# Substitutions in a minibinder against a rice small heat shock protein

A tryptophan on a short helix is the most distinctive residue of this site on the 16.0 kDa peroxisomal heat shock protein of rice (Oryza sativa subsp. japonica). It belongs to an aromatic N-terminal region, modelled beside a β-strand rich in charged side chains.

Target sequence: MADLFFGGPFRRILYGRPFPPDWASASATAAMDWVETPTSHVLRINVPGLGKDDVKVQVEDGNVLTVRGAAPHAAAEKEREREKDVVWHVAERGRPEFAREVALPAEVRVEQIRASVDNGVLTVVVPKEPAPARPRTRPIAVSSKL

Starting minibinder, 64 residues: ESRVLDIRIFEHEGKWYLLVRFRGRRYAADEDGNPEVYDENGRHLPLSARQRRFVLRAFRRYVQ

Predicted complex (target, then binder):
């Protein structure tokens, strides 16, 4: 505890939420593996309880992969309005929203990206450009003139 | 790592908050524009102008 000095307005919020401790968990929401093969980047992201319609995957600036999961901010407000005439006896599930931004080392072809959700894991496969052609090397003739 | 942001967005008492982990730092911002930065152990650090722009830009992108 001596090493934790949250003196700002976020102290109560951060300790009342599973934020700092849960970020290190390998099973935590949005925990991600990123593997690069010779032909692809493959990302696997924990999205427990989310289906394909609950995640958004997009590419910006040619190489920044963005993944966003859970209800958008506006959708969460709309859901709360629909529930005005109910009584909540227990509400422990929360409404987590997350995003991951990944700056890939090279530009990607967006149309070739495939994403799927299975068993609470989002898999994004980003094919790499084909291996560059062998560099063109041309011998330079050395001549002698008299 | 240096190429990956980890972003969390949550609501508390009617206000929206953003938390970001990036390059060994943890950032927090609320909708009133009160950004803070911490090390990985949660120690409060001085916030540079570049870090302020970074976290507020992230807030605008993902919360607003």
């Amino acid at each position: 505890m001596a090493d934790l000095f949250f003196g700002g307005p976020f102290r109560r919020i951060l300790y009342g939420r599973p934020f700092p401790p849960d970020w290190a968990s390998a099973s935590a929401t949005a925990a991600m593996d990123w593997v690069e093969t010779p032909t692809s980047h493959v990302l696997r992201i924990n999205v427990p309880g989310l289906g394909k319609d609950d995640v958004k995957v997009q590419v910006e600036d040619g190489n920044v992969l963005t993944v966003r999961g859970a209800a958008p901010h506006a959708a969460a407000e709309k859901e709360r309005e629909r529930e005005k005439d109910v009584v909540w006896h227990v509400a422990e599930r929360g409404r987590p929203e997350f995003a991951r931004e990944v700056a890939l080392p090279a530009e990607v072809r967006v149309e070739q990206i495939r994403a799927s959700v299975d068993n609470g894991v989002l898999t994004v496969v980003v094919p790499k450009e084909p291996a560059p052609a062998r560099p063109r090397t041309r011998p330079i003739a050395v001549s002698s003139k008299l | 790592e240096s190429r990956v942001l980890d972003i969390r967005i949550f609501e508390h008492e009617g206000k929206w908050y953003l938390l970001v982990r990036f390059r060994g730092r943890r950032y927090a911002a609320d909708e009133d524009g009160n950004p803070e930065v911490y090390d990985e152990n949660g120690r409060h650090l001085p916030l540079s102008a570049r870090q302020r722009r970074f976290v507020l830009r992230a807030f605008r992108r993902y919360v607003q």

Nothing here was measured, and all structures and outcomes came from computational prediction.

In the starting model, the binder's first strand paired with the target backbone from E97 to A103. The face of its sheet met that tryptophan, W23, along with target F10, I13 and F19, while its helix reached target E60, R68 and E101. Each round altered the best design so far, called the working design, and was compared with it. Only favorable rounds were carried forward.

## Round 1: W16H

W16H left predicted affinity about the same. On the binder's second strand, tryptophan had rested against target H73, whereas the smaller histidine found no lasting partner. The binder repositioned, so either that contact was worth little or others compensated.

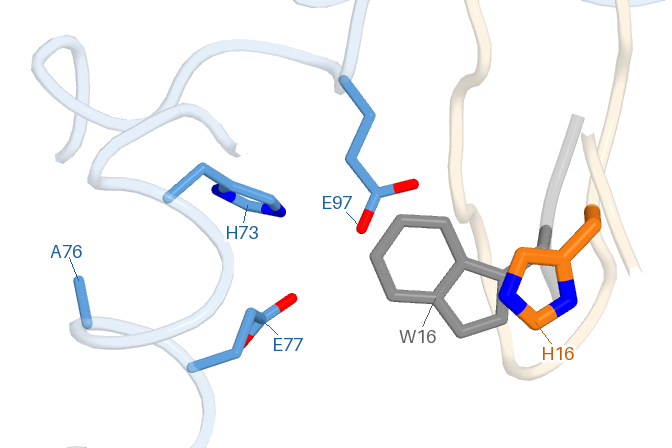
Binder W16H, with the old side chain in gray, the new in orange, and target H73, A76, E77 and E97 in blue. Only one of the repeated predictions is pictured each time, with dashes for its possible hydrogen bonds; the text counts only contacts that most of the models share.

## Round 2: L5I + H44L

With L5I + H44L, predicted affinity rose slightly, and both entered the working design. On the first strand, isoleucine kept leucine's backbone pairing and packing with target E101 but lost a hydrogen bond to target R100. Binder I7 also reached E101. In a loop, H44L traded a backbone hydrogen bond with target F5 for a glancing contact with G8. Isoleucine's preference for β-strands may have helped, although neither substitution was tested alone.

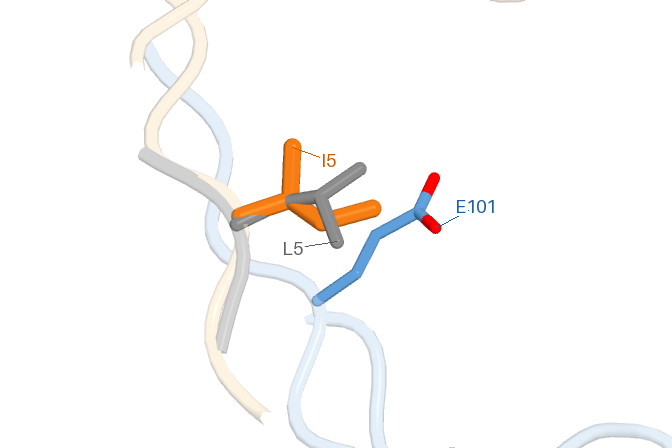
Binder L5I beside target E101.

## Round 3: R3M + R8F + W16K

R3M + R8F + W16K was computed to be neutral. Binder M3 retained target W34 and the backbone pairing with A103, but lost arginine's reach to P105. On the first strand, F8 kept target F98 and exchanged W23 and T29 for A26, S27 and P96. Binder K16 only grazed target E97. The binder settled differently, apparently with gains balancing losses.

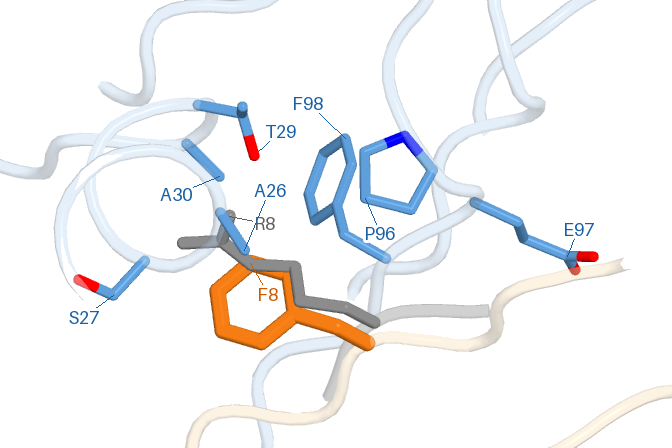
Binder R8F near target A26, S27, P96 and F98.

## Round 4: I7M + E36V + L44T

Predicted affinity fell sharply with I7M + E36V + L44T. Binder I7 had paired with target A99 in the middle of the shared strand edge, E36 had lain against target P9 and F10, and L44 had brushed target G8. The variant could not be placed reliably, so its contacts offered no explanation. Losing a β-branched residue at position 7 might have weakened the pairing, but any of the substitutions could have contributed.

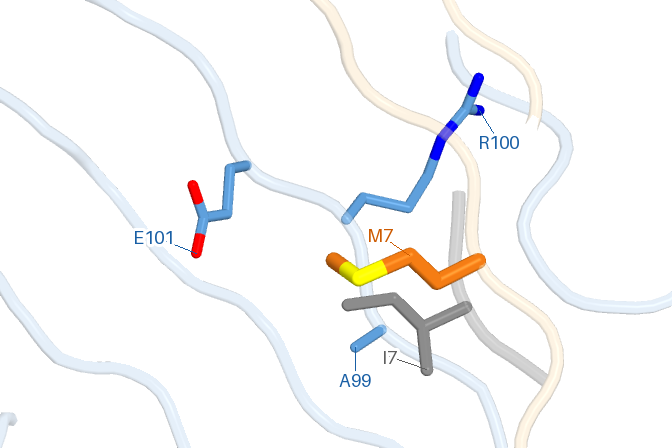
Binder I7M with target A99, R100 and E101.

## Round 5: V20L + R26P

V20L + R26P was computed to be unfavorable. Binder R26, on the third strand, had leaned on target W23, which V20 on the second strand touched only lightly. Neither replacement held a contact, and binder Y17 lost target F10 and I13 as the complex rearranged. Proline lacks a backbone NH and fits strands poorly, so distortion of the sheet was a plausible cause.

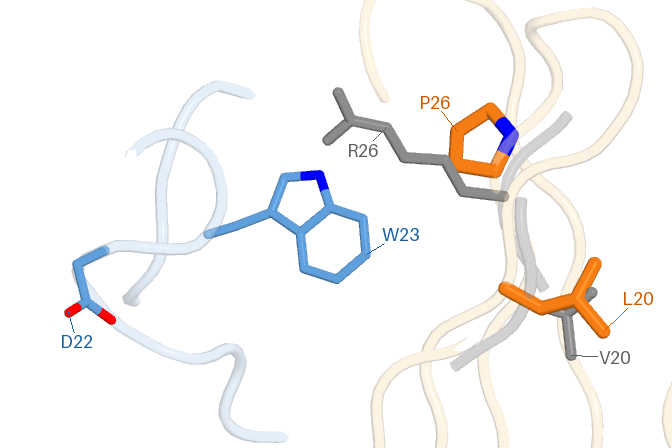
Binder V20L + R26P near target D22 and W23.

## Round 6: E1S + V20L + A58R

Predicted affinity rose with E1S + V20L + A58R, and all three were kept. On the binder's helix, A58 had lacked a steady partner, but the long, positive arginine formed a salt bridge with target E101. At the N-terminus, E1S gave up contact with target W34, while binder L20 skimmed W23 as valine had. The salt bridge was the likeliest source of the gain, though it was not isolated.

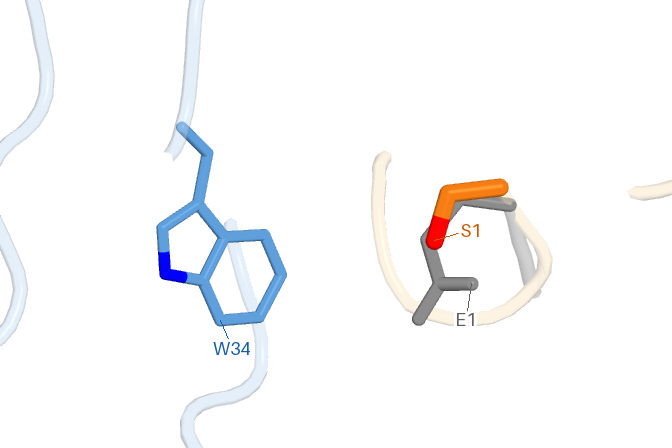
Binder E1S beside target W34.

## Round 7: W16R

W16R was computed to be slightly favorable and joined the working design. By now the tryptophan made only a marginal contact with target E97, and arginine turned this into a salt bridge. Histidine had found no partner here and lysine, alongside other substitutions, had only grazed E97, suggesting that arginine's reach and broad charged group suited this glutamate.

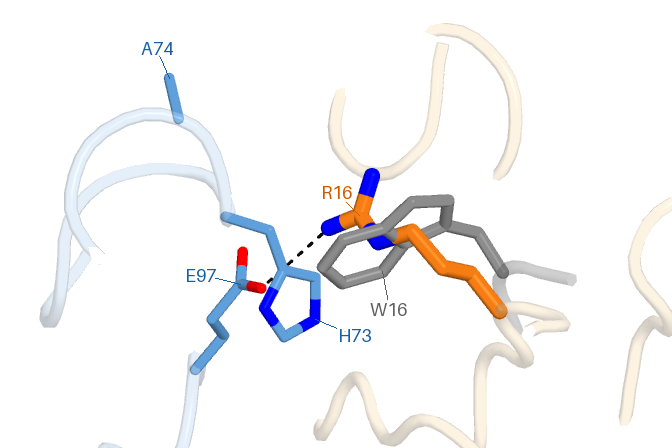
Binder W16R with target H73, A74 and E97.

## Round 8: I9H + A28R + R61Q

For I9H + A28R + R61Q, predicted affinity fell. Binder H9 kept the strand pairing with target E97 and added a hydrogen bond, but binder R16 lost its salt bridge there. On the third strand, the small A28 had fitted against target F10. Arginine instead bonded to the target backbone at Y15, R17 and P18, bringing its charge close to the positive R17. On the helix, R61Q removed the salt bridge with target E60. The new hydrogen bonds apparently did not repay the poorer charge matching.

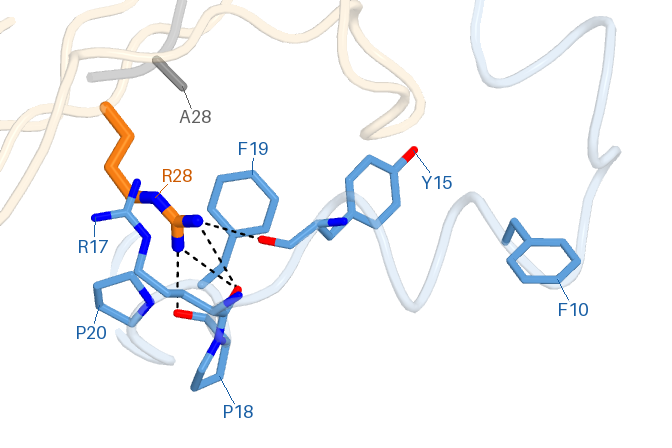
Binder A28R among target F10, Y15, R17 and P18.

## Round 9: V4K + R8Y + L19Y

V4K + R8Y + L19Y was computed to be strongly unfavorable. Binder V4 had touched target M32 and W34, and lysine kept only M32. Binder Y8 retained target W23 but exchanged F98 for P96. On the second strand, L19 had nestled against target F19, P20 and W23, whereas tyrosine left F19 and extended to I13, R17 and P18. The binder moved, and its R16 lost the bridge to target E97. Adding charge and bulk at nonpolar contacts may have spoiled the fit.

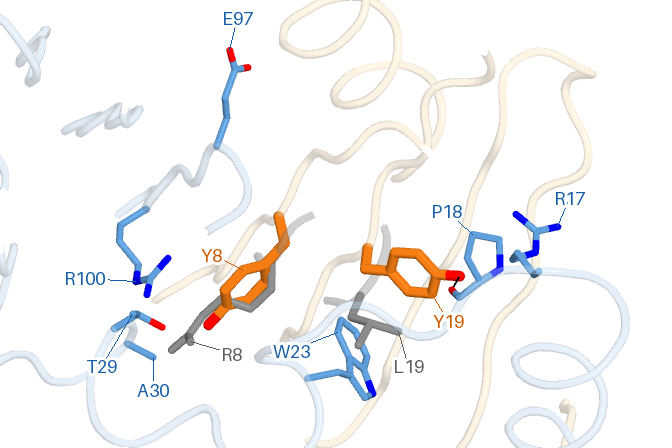
Binder R8Y + L19Y near target R17, P18, W23 and R100.

## Round 10: R8N

Predicted affinity held steady with R8N. Arginine had lain against target W23 and F98, but also near the like charge of R100. The shorter, neutral asparagine hydrogen-bonded to the backbone of target A26 in an altered arrangement. Relief from repulsion may have offset the lost packing.

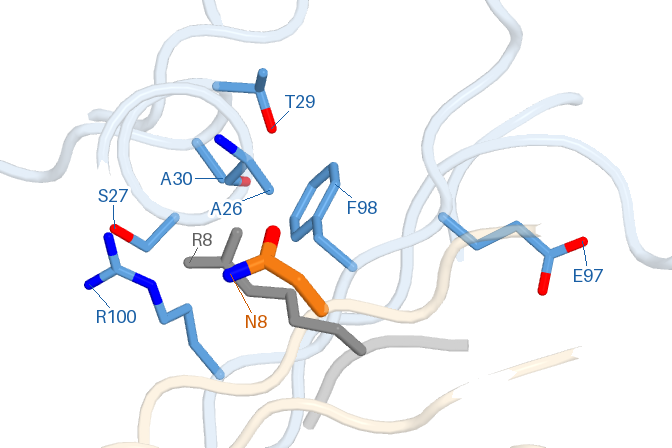
Binder R8N with target A26, F98 and R100.

## Round 11: A29F

A29F alone made predicted affinity fall steeply. Both alanine and phenylalanine at this third-strand position made only faint contact with target F10, so the local contacts did not explain the loss. Farther away, binder R16 lost its salt bridge to target E97, and binder Y62 its backbone hydrogen bond to target R68. The large ring may have crowded the binder's own fold.

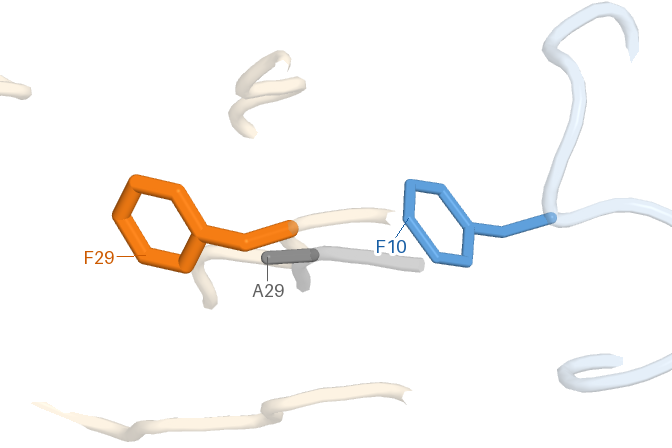
Binder A29F beside target F10.

## Round 12: R8N + E11W + R43G

R8N + E11W + R43G made no appreciable difference to predicted affinity. Binder N8 kept only a loose association with target W23 and F98. Neither E11 on the first strand nor R43 in a loop had held a stable contact. Their replacements reached the target, W11 lying against H73 and R80 and G43 brushing P18, but these peripheral contacts came with no net benefit.

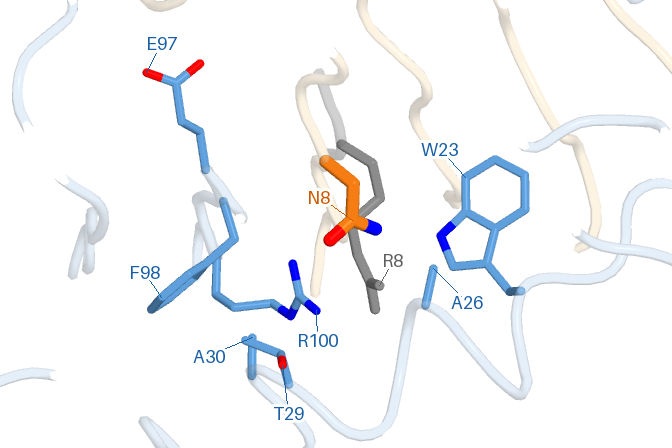
Binder R8N near target W23, E97, F98 and R100.

## Round 13: I5M + L44W

The computed effect of I5M + L44W was negligible. Methionine preserved both backbone pairing and packing with target E101, consistent with position 5 accepting several aliphatic side chains. Binder L44 had come to rest on target F5, a contact that tryptophan lost. As the binder adjusted, its D6 and R8 gained hydrogen bonds to target W23, perhaps compensating.

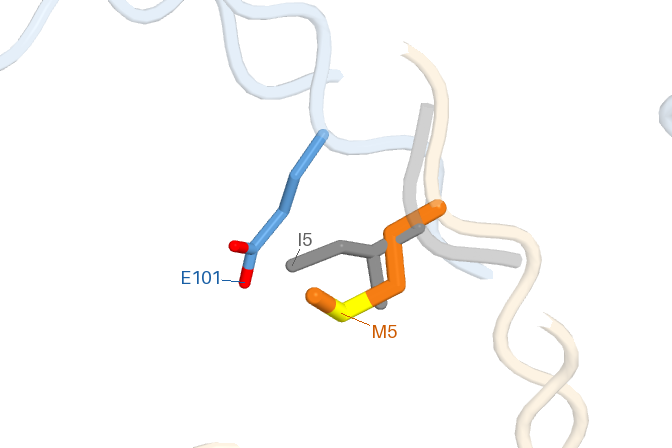
Binder I5M beside target E101.

## Round 14: R3F + A29V + R58H

Predicted affinity fell with R3F + A29V + R58H. Just before the first strand, binder R3 had spanned target W34, A103 and P105. Phenylalanine kept the backbone pairing and packing with A103 but lost the other partners and an additional hydrogen bond. A29V removed a faint contact with target F10, and R58H reduced the salt bridge with target E101 to a hydrogen bond. Any of these changes could have been costly.

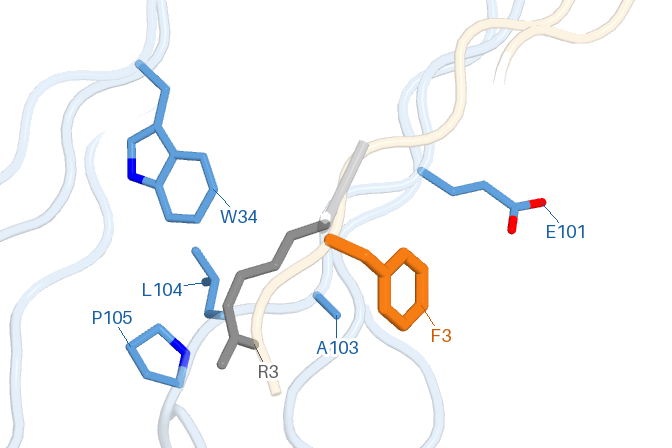
Binder R3F with target W34, A103 and P105.

## Round 15: R3M + D6F + Y62L

R3M + D6F + Y62L was computed to be highly unfavorable. Binder M3 retained the packing against target W34, A103 and P105. On the first strand, D6F added contacts with target W23 and A30 but sacrificed a salt bridge to R100. On the helix, Y62L kept target R68 while losing T66, A99 and the hydrogen bond to E101. Binder R16 also lost its bridge to target E97. Nonpolar side chains probably could not replace such well-matched polar interactions.

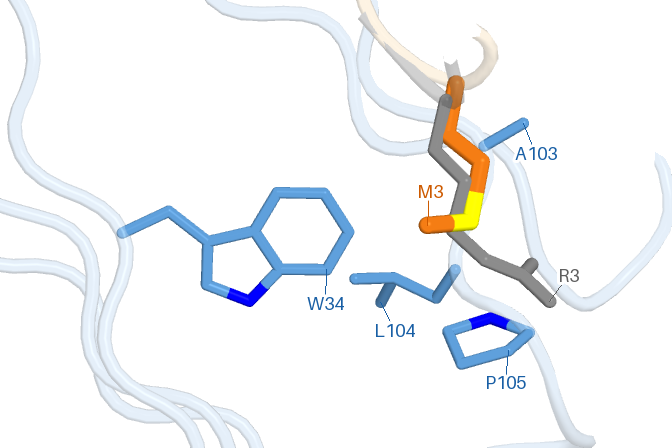
Binder R3M near target W34, A103 and P105.

## Round 16: R3F + R8N

With R3F + R8N, predicted affinity fell. Binder F3 again lost target W34 and P105, while N8 left target W23 and F98 to bond with the backbone of target A28. The salt bridge from binder R16 disappeared too. Because R8N alone had been neutral, the comparison pointed to R3F, whose rigid ring may have followed this surface less well than a flexible chain.

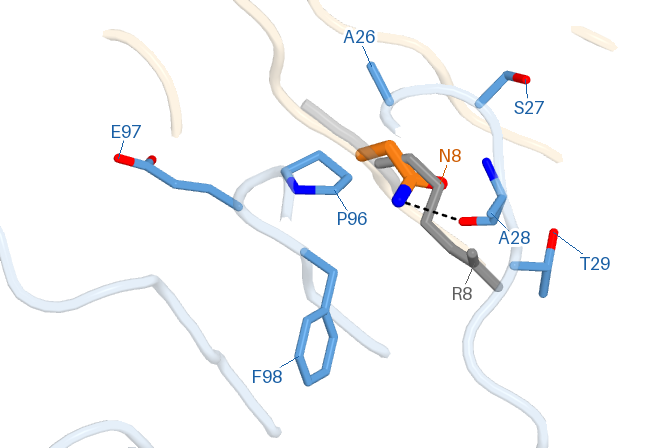
Binder R8N with target A26, A28 and F98.

## Round 17: R3M

R3M left predicted affinity essentially unchanged. Methionine lost target P105 and the extra hydrogen bond to A103 but, unlike phenylalanine, kept W34 along with the backbone pairing. A long, flexible side chain therefore seemed more important here than charge. This also implicated D6F, Y62L or both in the loss in round 15.

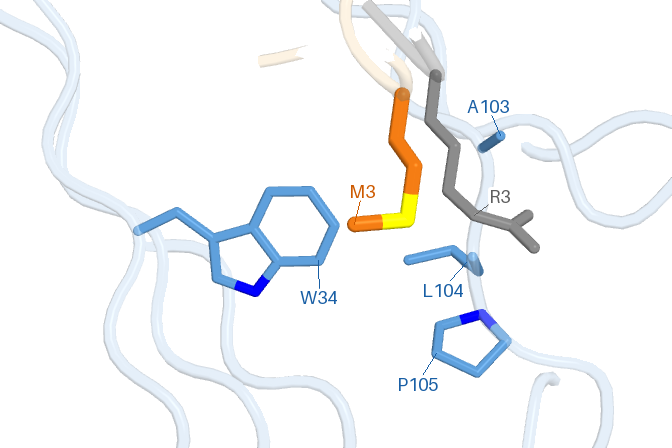
Binder R3M beside target W34, A103, L104 and P105.

## The final design

The best design overall was that of round 7, carrying E1S + L5I + W16R + V20L + H44L + A58R. Its predicted affinity was far above that of the start, and its interface was modelled with confidence.

Final sequence: SSRVIDIRIFEHEGKRYLLLRFRGRRYAADEDGNPEVYDENGRLLPLSARQRRFVLRRFRRYVQ

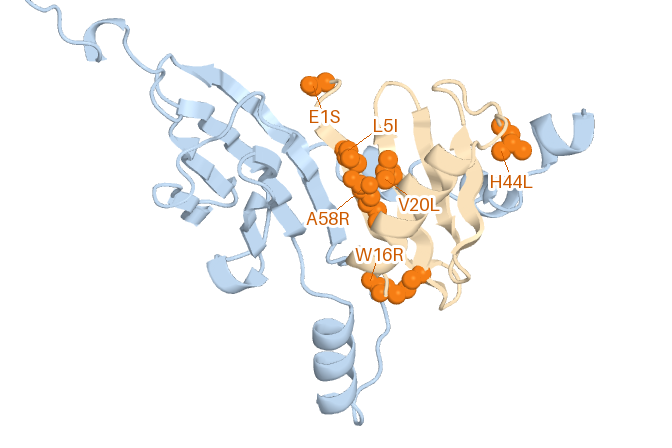
The final complex, with the target in pale blue, the binder in pale orange and the side chains that differ from the start as orange spheres.

## What this target wants from a binder

The predictions favored an extended segment whose positions 3, 5, 7 and 9 paired with the backbone of target A103, E101, A99 and E97. The best design had isoleucine at 5, 7 and 9, and valine at 4 against target M32 and W34. Position 3 suited a flexible arginine or methionine able to reach W34.

Around this strand, the predictions favored complementary charges: binder D6 for target R100, and arginines at 16, 58 and 61 for target E97, E101 and E60, respectively. Tyrosine at 62 supplied both packing and hydrogen bonding. Binder Y17, L19, R21, R26 and the small A28 covered the target's aromatic region around F10, F19 and W23. Many of these preferences rested on grouped substitutions or on contacts alone.

Binder positions 5, 8, 11, 43 and 44 tolerated some change. The clearest things to avoid were phenylalanine at 29 or 3. Less directly, the predictions argued against proline at 26, added charge or bulk at 4, 19 and 28, and nonpolar replacements at 6 and 62.